# A minibinder against a bacterial CoA-binding domain

A lone tyrosine was the only aromatic residue at this site on a bacterial CoA-binding domain-containing protein. Beside it lay a hydrophobic helical patch and loops with exposed backbone.

Target sequence: MDLKEIMQYDNFVVAGDTLNEEKYAYKIKHELIDNGYKVYSVGKELKSLNDIEEEVDILDLCINPPAGLKLLKENKKKFKGVIIQPGAGSEEITKFLDENNYNYMDGCLLVGIRLYPKNVTKMYKK

Starting binder, 72 residues: GIKSEIKKLAEKLKSGEVSLEVFLKALEVYREAMEEIMNSPEPTPEQVEKYFAAREIAKLMRKAYSKKKAAQ

Folding the sequences together gives this model.
Amino acid sequence: MDLKEIMQYDNFVVAGDTLNEEKYAYKIKHELIDNGYKVYSVGKELKSLNDIEEEVDILDLCINPPAGLKLLKENKKKFKGVIIQPGAGSEEITKFLDENNYNYMDGCLLVGIRLYPKNVTKMYKK
Amino acid sequence: GIKSEIKKLAEKLKSGEVSLEVFLKALEVYREAMEEIMNSPEPTPEQVEKYFAAREIAKLMRKAYSKKKAAQ
């Protein structure tokens, strides 16, 4: 699974502090919204991945590794992939993802938005 | 710059010089490469190359550091 493939999905969950504008999770949430993606926020807003009733595609781990692992172990939603932001990963997380047959990668969604823009939405936002 | 730091980190990885400080430096360089792209109106091929190289080094450093810590 690579960054180009990740950016083909529409429904993202950002796990992190999406309320503090100095945090990457905040920037990721707002950049995704501004570029036509659907975003659910877990950590400071929703408390659990399981609080999301809608279908989801991509989980973005943008939270400290112990907290991210806890979210993954509690998770009952079916994600098509997990992207692990800089500093959000650990060998415990990748072991869990491997053992549970997740598709995942290390990467940055802000880079993905810049390299693989969602053309249809931007064309209609004149 | 970032390219020079990536080369230094790659050398440390190859020689087995992996500590918490070295791993945190790898994460810092990775974030700097990411921010360079985010702050560019149009990312250049060099910026993209640095980002992927920095990501790979940070990922490998995480693995190497984790193995070293477990052996202690």
């Amino acid at each position: 699974m690579d960054l180009k493939e990740i950016m083909q999905y529409d429904n993202f969950v950002v796990a992190g502090d999406t309320l503090n504008e100095e945090k990457y999770a905040y920037k990721i949430k707002h950049e995704l919204i501004d570029n036509g993606y659907k975003v659910y926020s877990v950590g400071k807003e929703l408390k659990s991945l399981n609080d999301i009733e809608e279908e989801v595609d991509i989980l973005d781990l943008c939270i400290n590794p112990p907290a991210g692992l806890k979210l993954l172990k509690e998770n009952k939603k079916k994600f098509k992939g997990v992207i692990i932001q800089p500093g959000a990963g650990s060998e415990e997380i990748t072991k869990f993802l491997d053992e549970n047959n997740y598709n995942y990668m290390d990467g940055c969604l802000l880079v993905g938005i810049r390299l693989y823009p969602k053309n249809v939405t931007k064309m209609y936002k004149k | 710059g970032i390219k020079s730091e990536i080369k230094k980190l790659a050398e440390k990885l190859k020689s087995g010089e992996v500590s918490l400080e070295v791993f945190l430096k790898a994460l810092e360089v990775y974030r700097e490469a990411m921010e360079e792209i985010m702050n560019s109106p149009e990312p250049t091929p060099e910026q993209v190359e640095k980002y992927f190289a920095a990501r790979e080094i940070a990922k490998l450093m995480r693995k190497a550091y984790s193995k070293k810590k477990a052996a202690q």

All structures and changes in binding were computed, not measured. Each round altered the current lead, initially the starting binder, and was compared with it.

## Helix 2 and its neighbours

In round 1, introducing Y30→H and V48→A into the binder greatly decreased its predicted affinity. Y30 had rested against target P86, and V48 against target L115. Both substitutions reduced nonpolar surface, but without a reliable model of the complex, neither could be singled out.

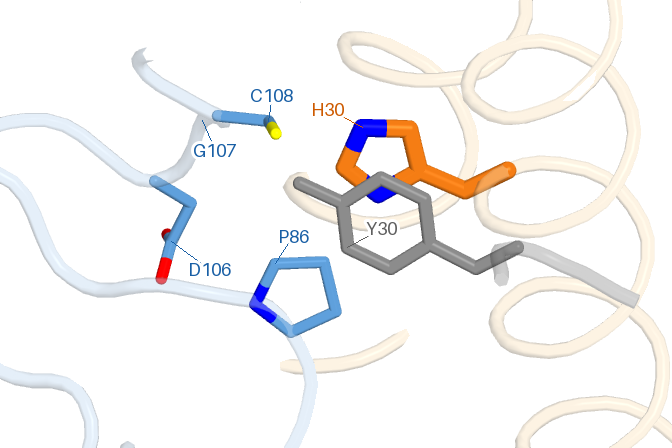
Y30→H near target P86, D106, G107 and C108, with the old side chain gray, the new one orange and target residues blue. The close-ups each come from a single predicted structure, whose polar contacts are dashed; the text counts only contacts that most of the models share.

Round 2's I37→A variant was predicted to perform far worse than the current lead. I37 had touched target V111 and R114, hydrogen-bonding to the latter through its backbone. No dependable pose emerged; alanine was probably too small to cover this patch.

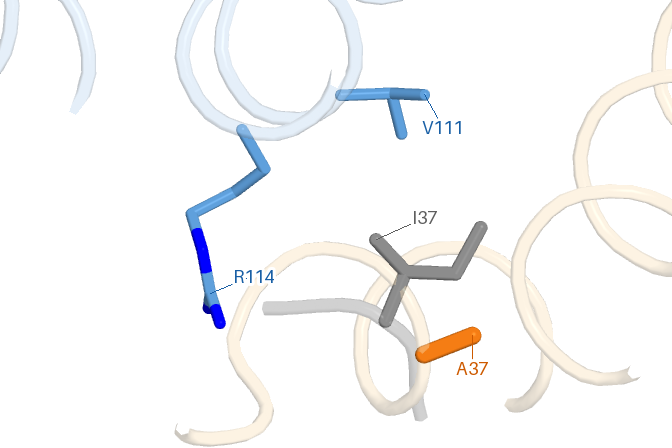
I37→A, laid onto the earlier design's pose, near target V111 and R114.

With M38→D in round 3, binding was expected to fall sharply. Methionine had lain against target K27 and L110. Aspartate kept the L110 contact and formed a salt bridge with K27, but approached the like-charged target E31. Repulsion and the cost of shedding water may have outweighed the new pairing.

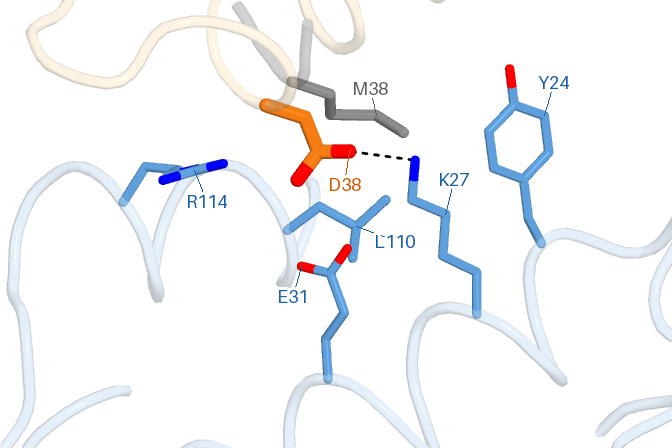
M38→D near target K27, E31 and L110.

Engineering in P41→W in round 4 gave the target a much looser predicted partner. This loop position kept its backbone hydrogen bond to target R114, so the contacts did not explain the loss. Proline's rigidity may have supported the loop.

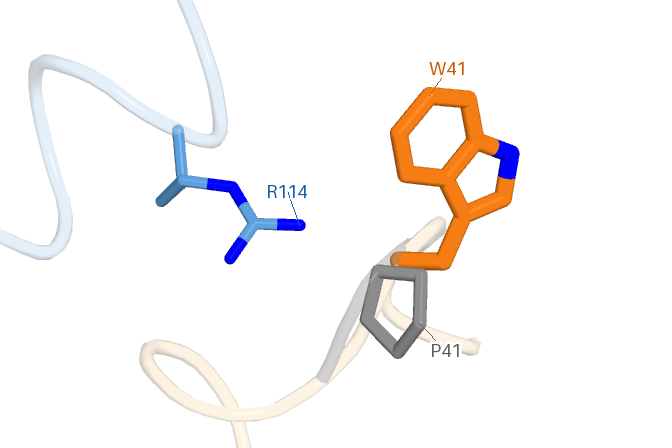
P41→W near target R114.

When R31→Q and M38→T were introduced in round 5, modelled binding was greatly weakened. Residue 31 gave up its hydrogen bond to the target's P86 backbone and moved against target Y24. Threonine left target K27 and placed a partly polar side chain against L110 and V111. Either change could have been costly.

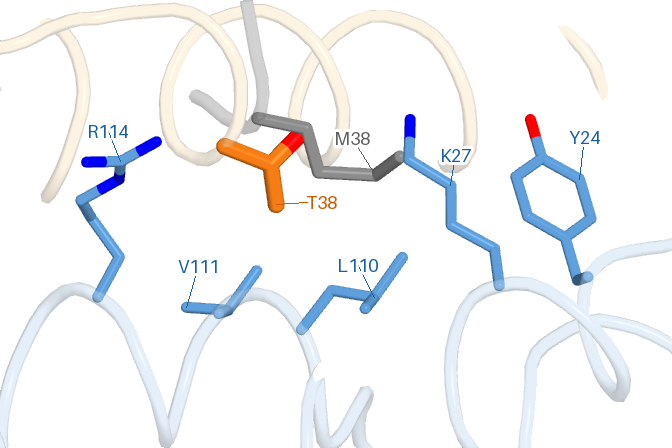
M38→T near target K27, L110 and V111.

## Where helices 2 and 3 met the target

In round 6, introducing I37→F and Y51→V greatly decreased predicted affinity. Both original residues had touched target V111, and Y51 had also hydrogen-bonded to the target's C108 backbone. The variant could not be placed confidently; moving a ring between these positions may have spoiled their fit.

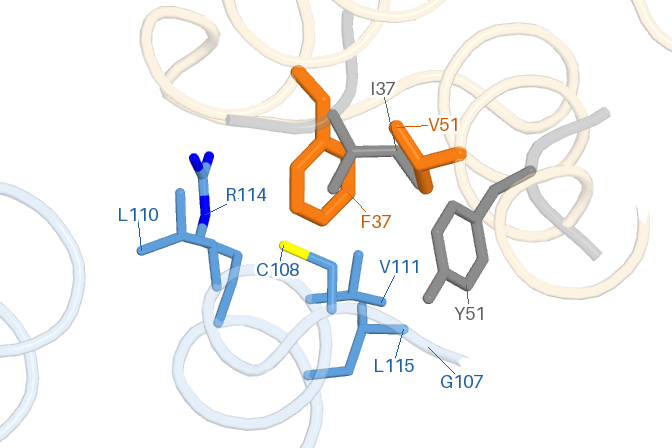
I37→F and Y51→V near target C108, V111 and R114.

Round 7's Y30→N variant performed far worse than the current lead in the predictions. Asparagine hardly reached target P86, and binder contacts with target C108, S90 and E91 lapsed elsewhere. Aromatic rings stack well against proline, and this tyrosine apparently helped seat the wider interface.

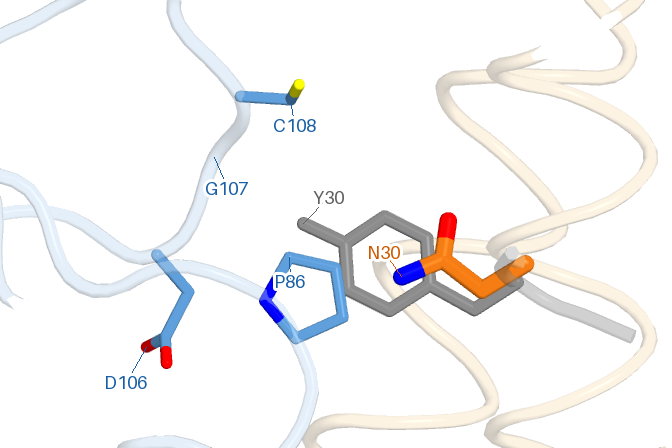
Y30→N near target P86 and C108.

With E35→L and R62→F in round 8, binding was expected to drop steeply. E35 had hydrogen-bonded to target Y24, while R62 had formed salt bridges with target E91 and D106. Neither hydrophobic replacement could supply such bonds, though no trustworthy structure was available.

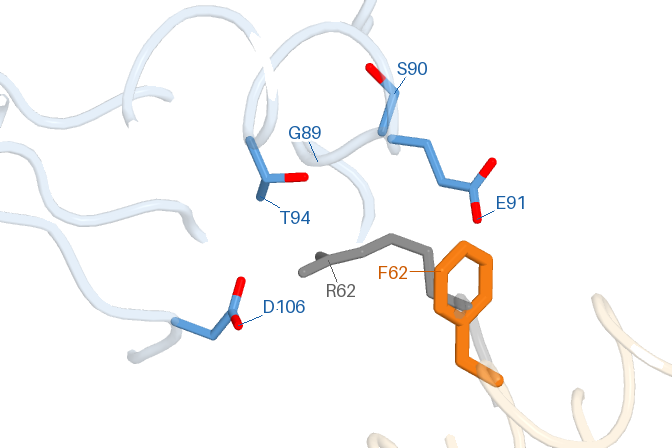
R62→F near target G89, S90, E91 and D106.

Engineering in I37→V and Y51→F in round 9 gave the target a tighter predicted partner, and both were carried forward. Valine kept target V111 but released R114. Phenylalanine stayed against target C108 and V111 without tyrosine's hydrogen bond, while binder Y30 gained one to the target's G107 backbone. The small trims may have let the surfaces settle together, but their contributions could not be separated.

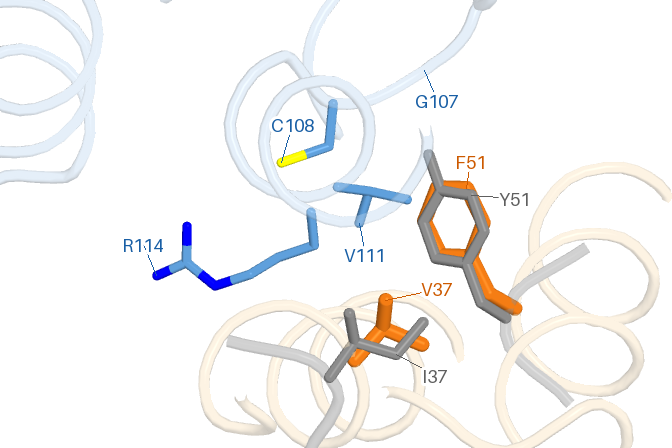
Y51→F and I37→V near target G107, C108, V111 and R114.

When M38→V was introduced in round 10, modelled binding improved, and this variant became the current lead. Valine lost methionine's contacts with target Y24 and K27 but kept L110 and the backbone hydrogen bond to R114. Binder F52 also reached target L3. A compact, wholly nonpolar side chain seemed to suit this spot, consistent with the earlier aspartate and threonine results.

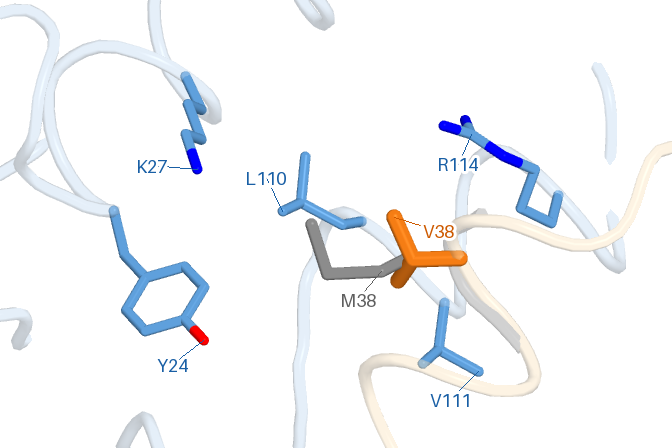
M38→V near target Y24, K27, L110 and R114.

In round 11, introducing V37→F and S66→Y greatly decreased predicted affinity. Phenylalanine extended beyond target V111 to R114 and L115, and residue 66 remained against target E91. However, binder L27 and R31 lost their hold on target G87 and P86, suggesting that added bulk had shifted the binder.

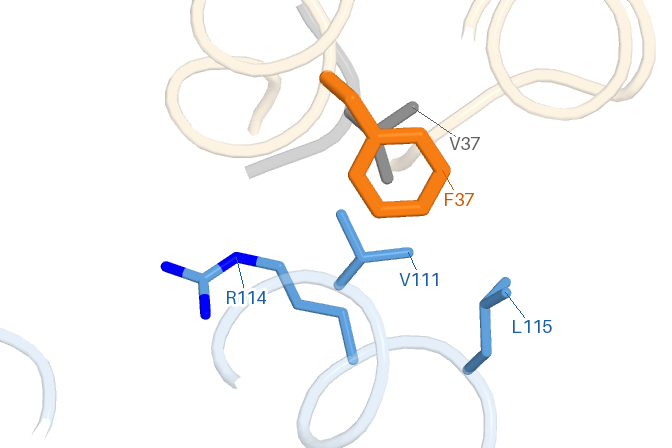
V37→F near target V111, R114 and L115.

## The target's proline loop and adjacent strand

Round 12's variant, Y30→W with R31→Q, was predicted to perform far worse than the current lead. Tryptophan spread across target P86, D106 and G107 but lacked tyrosine's hydrogen bond to G107. Glutamine traded its predecessor's bond to the P86 backbone for one to target Y24. Broader contact apparently did not replace those backbone bonds.

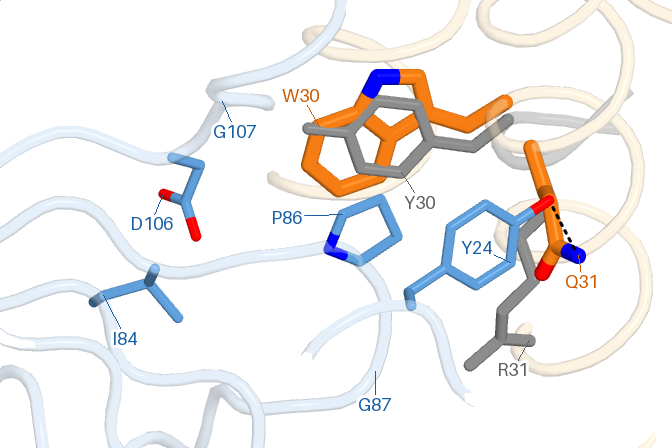
Y30→W and R31→Q near target Y24, P86, D106 and G107.

With Y30→R and R55→N in round 13, binding was expected to fall sharply. Asparagine preserved the hydrogen bond to the target's D106 backbone but lost the accompanying packing. R30 touched target P86 without bonding to G107, and binder L27 and R31 came away from the proline loop, a plausible source of the loss.

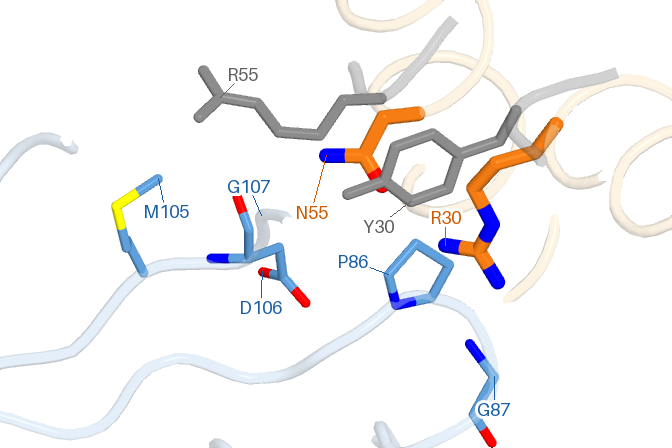
Y30→R and R55→N near target P86, G87, D106 and G107.

Engineering in Y30→F and M34→F in round 14 gave the target a much looser predicted partner, with no reliable pose. The first removed the hydroxyl available to target G107. The second put a rigid ring where flexible methionine had fitted against target Y24 and C108, possibly crowding them.

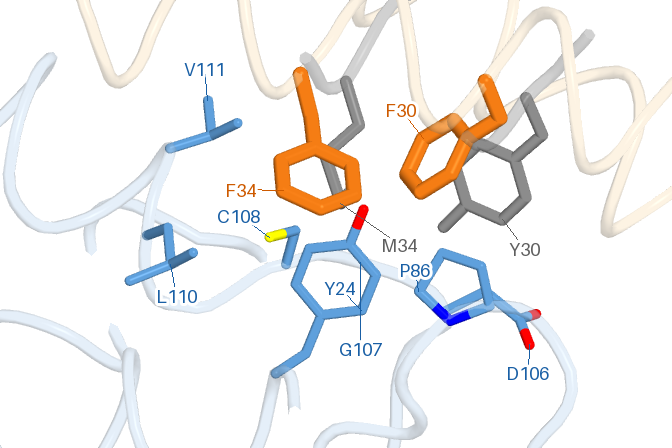
M34→F and Y30→F near target Y24, P86, G107 and C108.

When Y30→L and F51→A were introduced in round 15, modelled binding was greatly weakened. The binder lost its rings against target P86 and against target G107, C108 and V111. Its placement was uncertain, but alanine probably left a hollow in the centre of the interface.

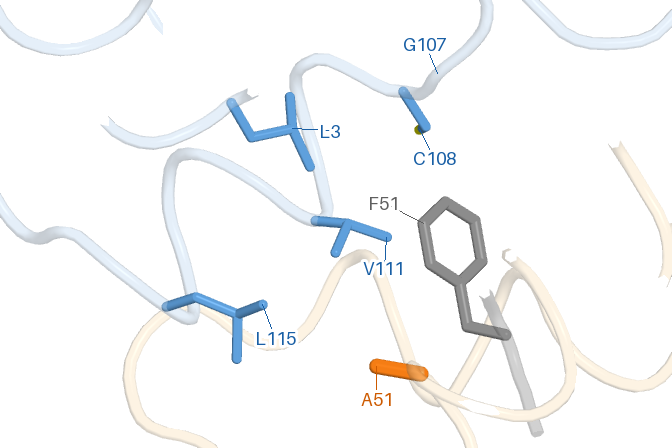
F51→A, laid onto the earlier design's pose, near target G107, C108 and V111.

## The polar flanks

In round 16, introducing E35→W and R62→N greatly decreased predicted affinity. Tryptophan touched target Y24, K27 and L110 but lost the hydrogen bond to Y24. Asparagine, short and neutral, only grazed target G89 and S90 and gave up the salt bridges to E91 and D106. The extra nonpolar contact apparently could not compensate.

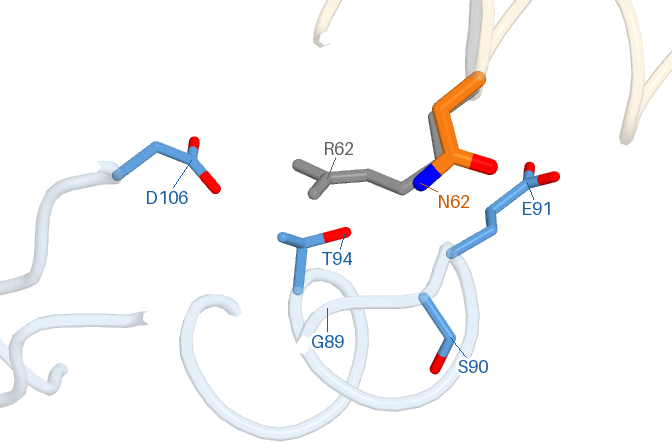
R62→N near target G89, S90, E91 and D106.

Round 17's variant, Y30→L with R55→L, was predicted to perform worse than the current lead. L30 stayed against target P86, and L55 lay against target D106 and G107, but both hydrogen bonds to the target backbone disappeared. Binder R31 also left P86. Retained nonpolar packing may explain why this loss was milder than the others.

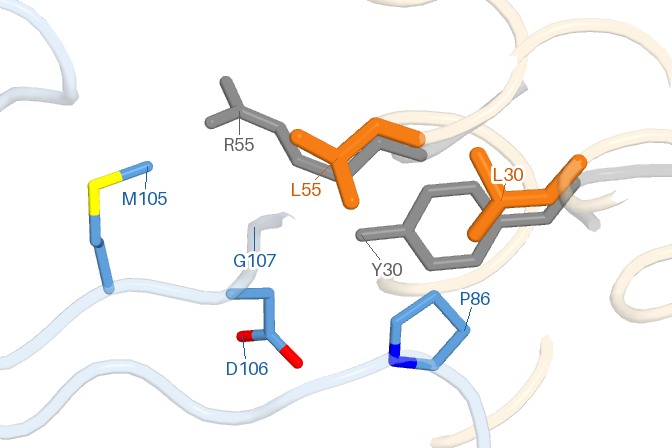
R55→L and Y30→L near target P86, D106 and G107.

With E35→A and R55→S in round 18, binding was expected to drop steeply. Neither short side chain maintained contact with the target, so the hydrogen bonds to its Y24 and its D106 backbone were lost. Binder L27 and R31 also left the proline loop, suggesting effects beyond the substituted positions.

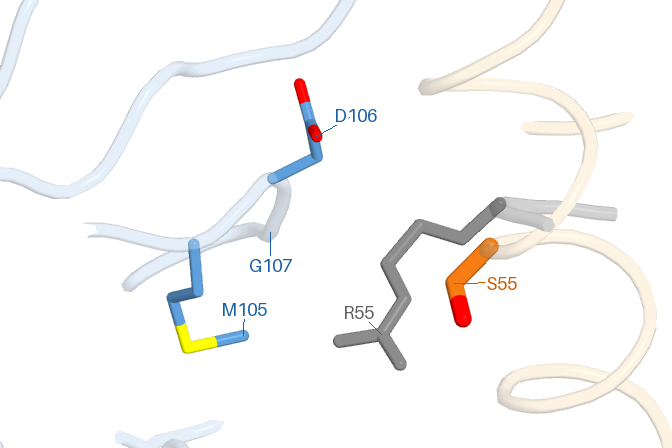
R55→S near target M105, D106 and G107.

## The whole interface

The best design came from round 10 and carried I37→V, M38→V and Y51→F. It was predicted to bind far better than the starting binder, with a confidently modelled interface.

Final sequence: GIKSEIKKLAEKLKSGEVSLEVFLKALEVYREAMEEVVNSPEPTPEQVEKFFAAREIAKLMRKAYSKKKAAQ

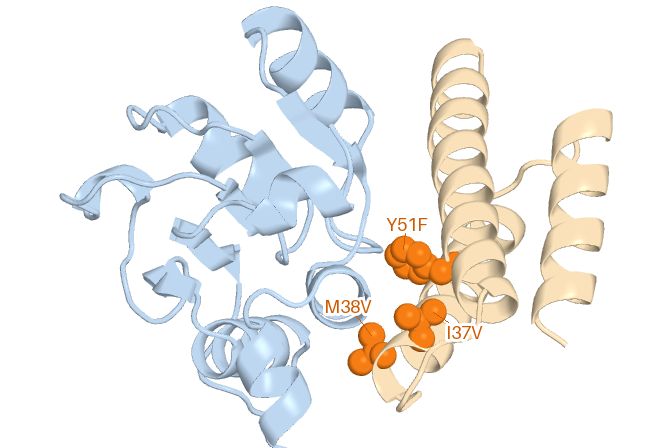
The final complex, with the target pale blue, the binder pale orange and side chains that differ from the start shown as orange spheres.

The predictions favored a closely fitted hydrophobic centre: compact valines at binder positions 37 and 38 against target V111 and L110, and phenylalanine at 51 against target C108 and V111. Binder M34 met target Y24 and C108, while V48 and F52 covered target L115. They also favored tyrosine at 30, with its ring against target P86 and a hydrogen bond to G107, and proline at 41.

Around that centre, the favored design kept long polar side chains: R31 and R55 for the target's P86 and D106 backbone, E35 for target Y24, and R62 for target E91 and D106. These were only changed in paired substitutions, so their individual importance remained uncertain.

The predictions argued against alanine at 37, an acid at 38 and, less directly, new aromatic bulk along helix 2. Above all, they disfavored trading established hydrogen bonds and salt bridges around the rim for more contact surface.